Side chains at the interface between a minibinder and an N-acetyltransferase domain

The target is an N-acetyltransferase domain-containing protein from Actinomycetes: MDLELHQMDLADPSHRAVILEFLTTNRFPFHVASAPDREAVQQRIDDGAFSSPEHAVLRVDIDGSLVGIVVLDDLDDDAPMIDVRLSERSRGRGIGTTLVRALADHVFAASPDVTRIEAQTRDDNVAMRKALLRNGWVQEAQYRRTWPVDGQASRDSVAYGILREDHLSGTTTPFSSDDLRRP

The starting design is a minibinder of 92 residues: MDEQEFYVVKKALRYLRKKYPNEPLDVDLEGVRRKIAGEVIDQVDLDEDDADNPVIVVLFEVNGDIYVKFAENLKTHKLYAKEYKRKEDAIR

The binder lays its first helix across the site. The start of the helix meets target Val32, Ala33, Arg44 and Arg85, while the middle passes target Met81 and the acidic Asp73, Asp74 and Asp77. Target Tyr143, Thr146, Trp147 and Pro148 line one flank. All structures and effects on binding here are computed predictions, not measurements.

Each mutant is made from the running best, initially the starting design, and compared with it. Substitutions always refer to the binder.

The first mutant combines p.Met1Val and p.Glu3Met, and predicted binding moves sharply downward. Binder Met1 originally rests on target Pro148, while binder Glu3 forms a salt bridge with target Arg85 and a hydrogen bond to the backbone of target Ala33. The mutant cannot be placed reliably. Losing the carboxylate is a plausible cause, but the two substitutions cannot be separated.

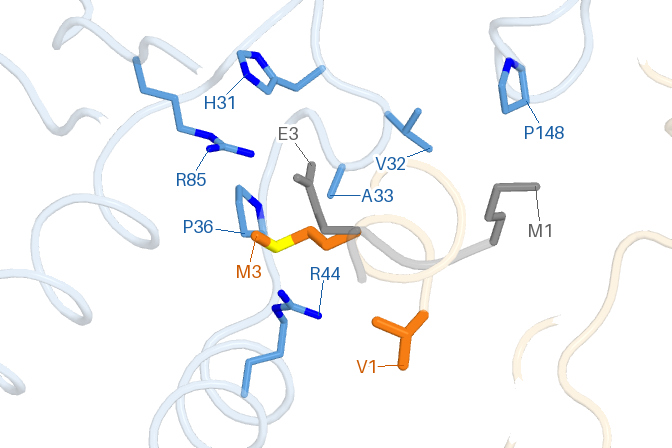
Substitutions p.Met1Val and p.Glu3Met near target Ala33, Arg44, Arg85 and Pro148, with old side chains gray, new ones orange and target residues blue. Dashes in these pictures mark polar contacts in a single prediction; only those that persist from model to model count as bonds in the text.

For p.Tyr7Leu with p.Leu13Ile, the prediction is weakened binding. In the running best, binder Tyr7 lies against target Asp73 and Met81, and binder Leu13 against target Tyr143 and Thr146. The new contacts are uncertain. Both replacements are hydrophobic, so reach or shape may matter at one or both positions.

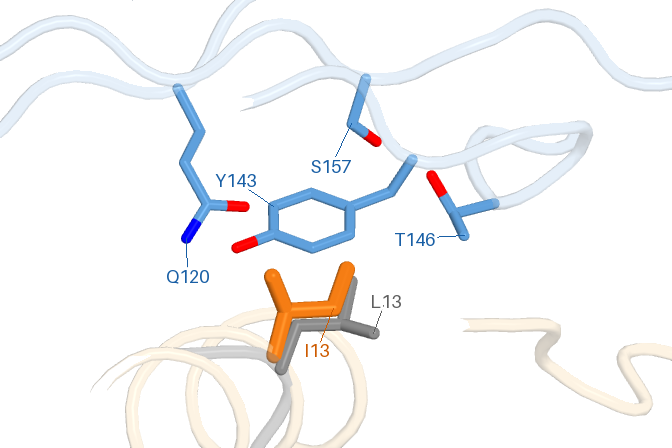
Substitution p.Leu13Ile beside target Gln120, Tyr143 and Thr146.

The computed outcome for p.Lys10Met is a large loss. Binder Lys10 leans on target Gln120 and hydrogen-bonds to it through its own backbone. Methionine could in principle keep that bond, yet no dependable binding arrangement emerges. The positive charge may count near this acidic surface, although the lysine shows no salt bridge.

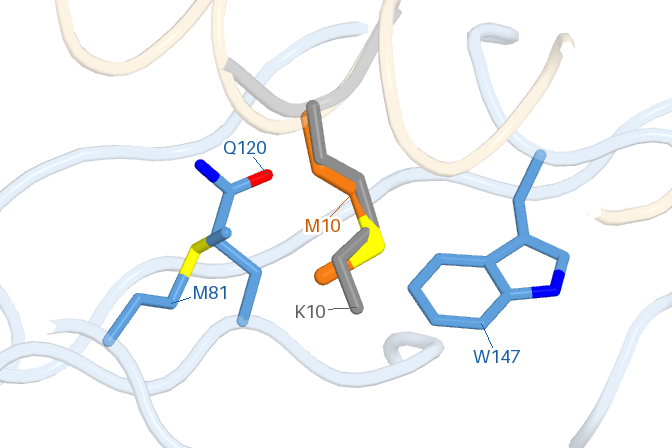
Substitution p.Lys10Met among target Met81, Gln120 and Trp147.

With p.Glu3Lys, the binder is predicted to hold the target far less tightly. Its position on the target becomes uncertain. The likely reason is charge reversal, since a cation replaces the carboxylate that pairs with target Arg85 and lies beside target Arg44.

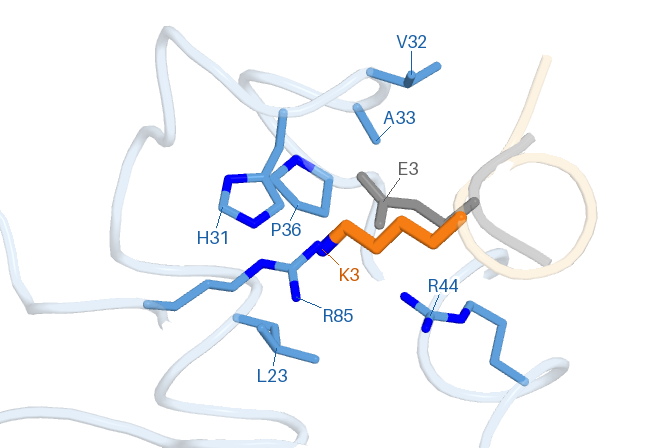
Substitution p.Glu3Lys, laid onto the earlier design's pose, near target Ala33, Arg44 and Arg85.

For p.Leu13Met, the direction of modelled binding is downward. No trustworthy contacts are available for the methionine. A branched leucine may fit against target Tyr143 and Thr146 better than a longer, more flexible chain does.

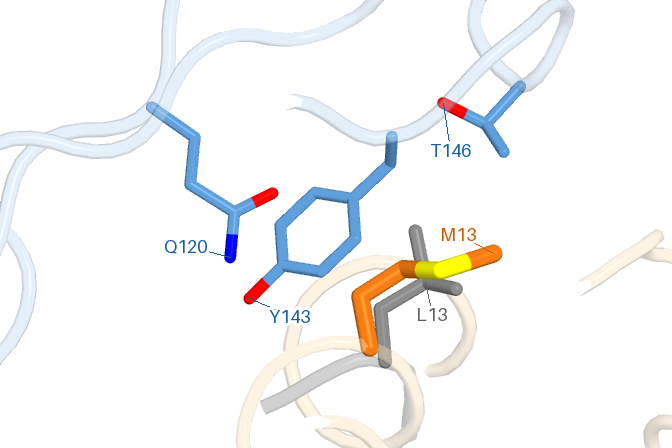
Substitution p.Leu13Met beside target Gln120, Tyr143 and Thr146.

For p.Arg17Lys, the prediction is improved binding. Binder Arg17 touches target Tyr143, and lysine keeps that contact while adding target Ala141. Elsewhere, binder Tyr7 gains a hydrogen bond to target Asp83, although binder Arg14 loses its salt bridge to target Asp77. The smaller cation may let the helix settle more comfortably. This mutant becomes the running best.

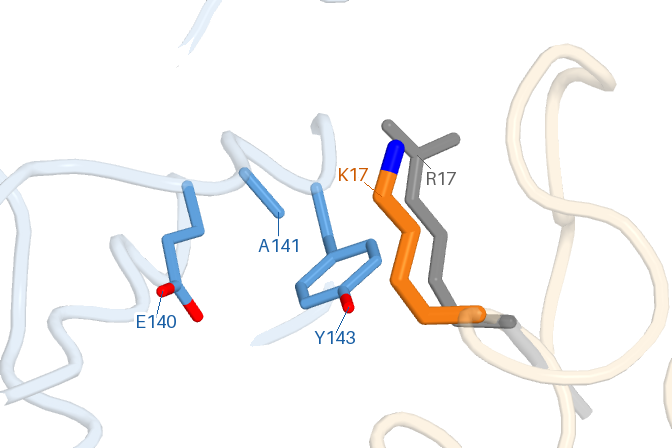
Substitution p.Arg17Lys beside target Glu140, Ala141 and Tyr143.

The expected outcome for p.Pro21Ile is a loss. Neither residue makes lasting contact with the target from this binder loop. Other contacts shift both ways: binder Lys11 loses a salt bridge to target Asp73, for example, while binder Arg14 regains target Asp77. The effect is probably indirect, perhaps because proline restrains the loop after the helix.

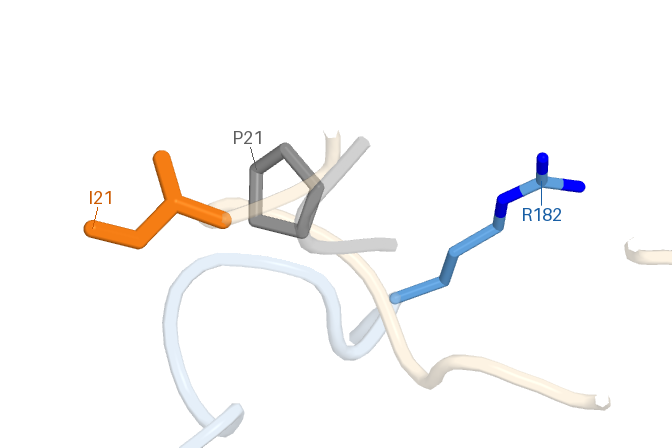
Substitution p.Pro21Ile with target Arg182.

With p.Val9Asn, the modelled binder appears to bind much less tightly. Binder Val9, on the first helix, only grazes target Thr146, and the mutant has no reliable placement. So slight a contact does not explain the result. Asparagine is polar and a poor helix former, and may disturb the binder's own structure.

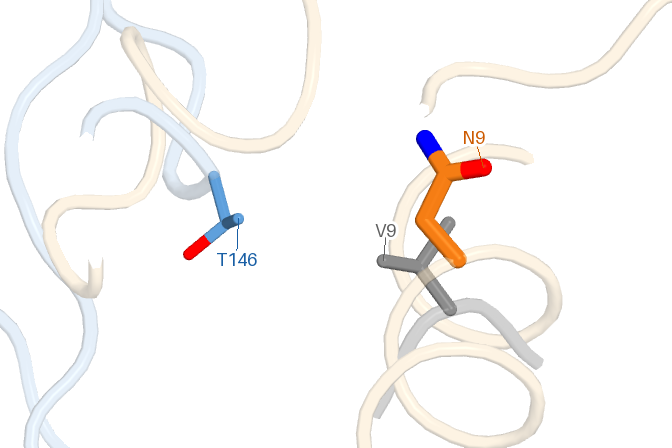
Substitution p.Val9Asn, laid onto the earlier design's pose, near target Thr146.

Together, p.Gln4Glu and p.Lys10Leu send predicted binding steeply downward. Binder Gln4 has no steady partner, whereas binder Lys10 sits against target Gln120. Where the replacements would lie is unclear. The result agrees with the earlier removal of this lysine, but the added negative charge at position 4 could also contribute.

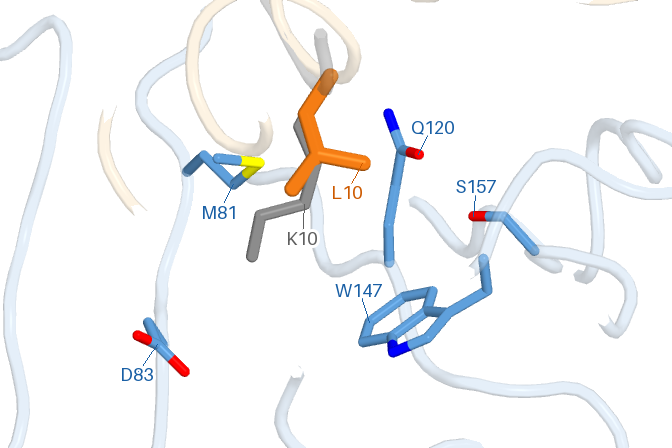
Substitution p.Lys10Leu among target Met81, Asp83, Gln120 and Trp147.

For p.Glu3Trp, the prediction is greatly weakened binding. The complex is too uncertain to show new contacts, but a bulky, neutral indole cannot replace the salt bridge to target Arg85. It may also crowd the target loop around Ala33.

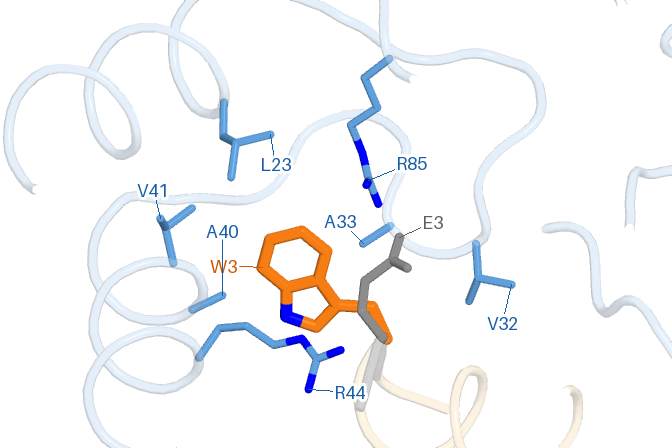
Substitution p.Glu3Trp among target Val32, Ala33, Arg44 and Arg85.

The computed outcome for p.Lys11Leu with p.Lys18Asn is a gain. Binder Lys11 forms salt bridges with target Asp73 and Asp74, whereas leucine packs against target Asp74 and Met81. Binder Lys18 only brushes target Asp77 and Asp78, and asparagine finds no regular partner. Binder Tyr7 also trades target Asp83 for His55 and Met81. The contacts point toward position 11, but this pair alone cannot assign credit. Both substitutions are carried forward.

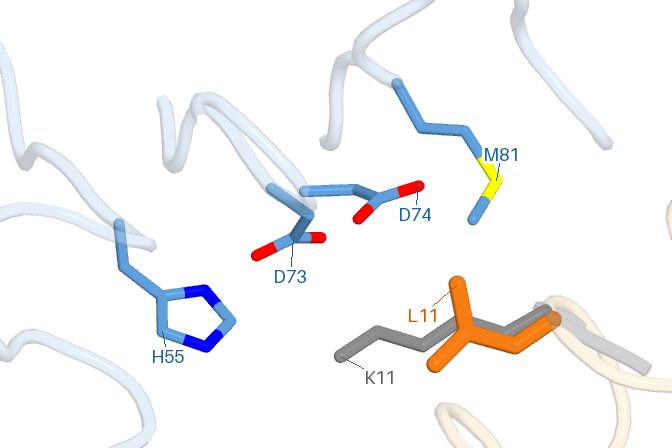
Substitution p.Lys11Leu near target His55, Asp73, Asp74 and Met81.

With p.Glu3Asp and p.Leu13Ser, the binder is expected to bind far less tightly. Binder Asp3 forms salt bridges with target Arg44 and Arg85, but lacks the glutamate's contacts with target Val32 and Ala33, including the backbone hydrogen bond. Binder Ser13 keeps target Tyr143 and loses Thr146. Both side chains are shorter, and either loss of reach could be responsible.

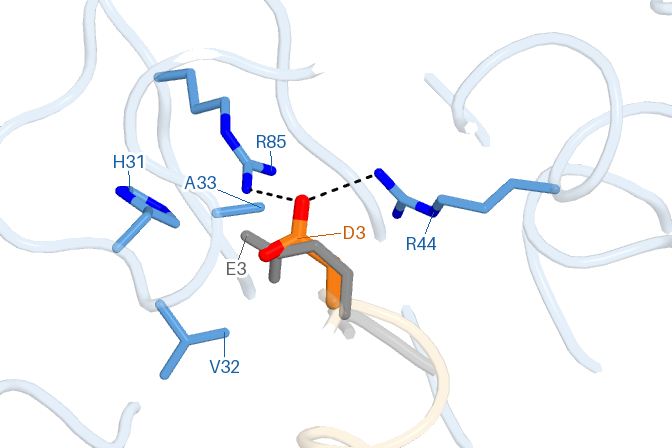
Substitution p.Glu3Asp among target Val32, Ala33, Arg44 and Arg85.

With p.Leu11Lys, computed binding turns sharply downward. The lysine recovers its salt bridges to target Asp73 and Asp74 and gives up the leucine's contact with target Met81. Because binder Asn18 stays, this mutant isolates the value of leucine. Nonpolar packing here is probably worth more than ion pairs, whose partners must shed water to meet.

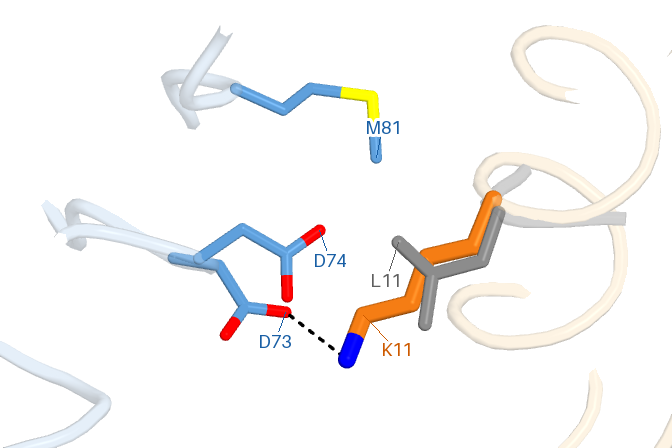
Substitution p.Leu11Lys beside target Asp73, Asp74 and Met81.

For p.Val9Ser, the prediction is much weaker binding. The mutant cannot be positioned with confidence, and the valine's glancing contact with target Thr146 again explains little. Two polar replacements with similar outcomes suggest that the binder needs a hydrophobic residue here for its own packing.

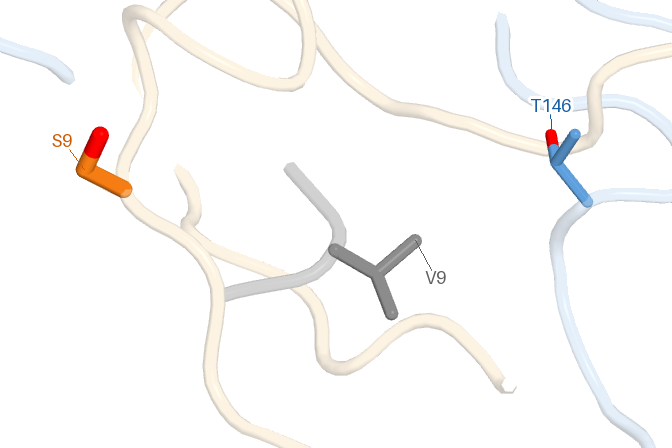
Substitution p.Val9Ser, laid onto the earlier design's pose, near target Thr146.

The modelled outcome for p.Gln4Arg is a gain. In the running best, binder Gln4 now touches target Asp47. Arginine keeps that contact, hydrogen-bonds to the same residue's backbone and extends to target Ala49. Binder Leu74 also comes to rest on target Asp47. A long, positive hydrogen-bond donor seems to suit the acidic end of this target helix, and the substitution is kept.

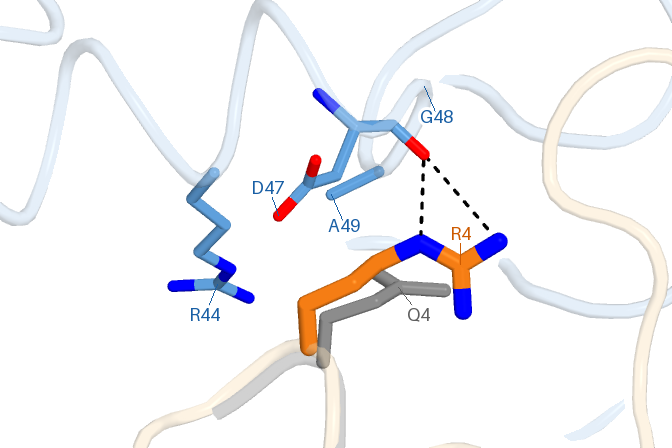
Substitution p.Gln4Arg beside target Arg44, Asp47, Gly48 and Ala49.

With p.Arg14Lys, the binder is predicted to bind more tightly. Binder Arg14 forms salt bridges with target Asp74, Asp77 and Glu118. Lysine retains the aspartate pairings, the hydrogen bond to the backbone of target Ala79 and the packing against target Met81 and Glu118, but drops the glutamate salt bridge. Nearby, binder Leu11 regains target Asp74, while binder Leu13 loses target Thr146. These contacts do not clearly explain the gain, though a slimmer cation may fit more easily. This substitution is also kept.

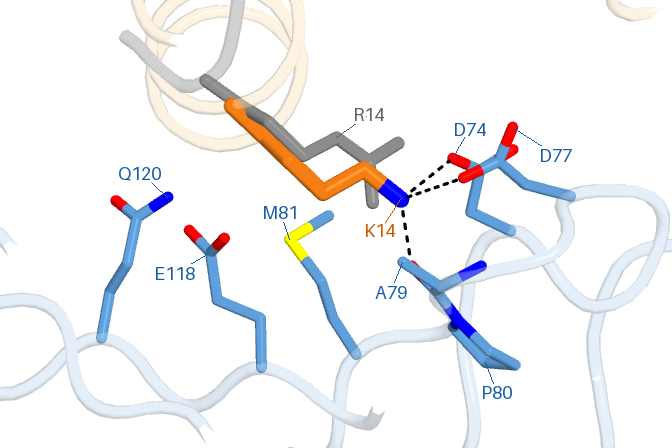
Substitution p.Arg14Lys among target Asp74, Asp77, Ala79, Met81 and Glu118.

The best design of the series carries p.Gln4Arg, p.Lys11Leu, p.Arg14Lys, p.Arg17Lys and p.Lys18Asn, and ranks far above the start in predicted binding. Its sequence is: MDEREFYVVKLALKYLKNKYPNEPLDVDLEGVRRKIAGEVIDQVDLDEDDADNPVIVVLFEVNGDIYVKFAENLKTHKLYAKEYKRKEDAIR

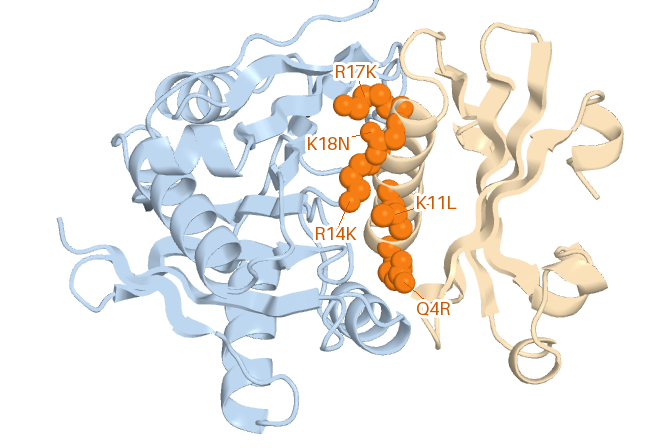
The whole final complex, with the target pale blue, the binder pale orange and side chains that differ from the start as orange spheres.

The predictions favor an interface carried mainly by the binder's first helix. Near its start, they favor Glu3, which reaches both target Arg85 and the backbone of target Val32 and Ala33, and Arg4 against target Asp47. In the middle, they favor binder Lys10 at target Gln120, Leu11 at target Met81 and Leu13 at target Tyr143. Farther along, lysine is preferred to arginine at binder positions 14 and 17. Binder Phe6 and Tyr7 supply aromatic packing, although neither is tested alone.

The changes to avoid, on these predictions, are a positive or bulky neutral residue at binder position 3, a hydrophobic replacement for Lys10, and lysine at position 11, however attractive its salt bridges look. Binder Val9 and Pro21 are also best retained, even though they make little or no contact with the target.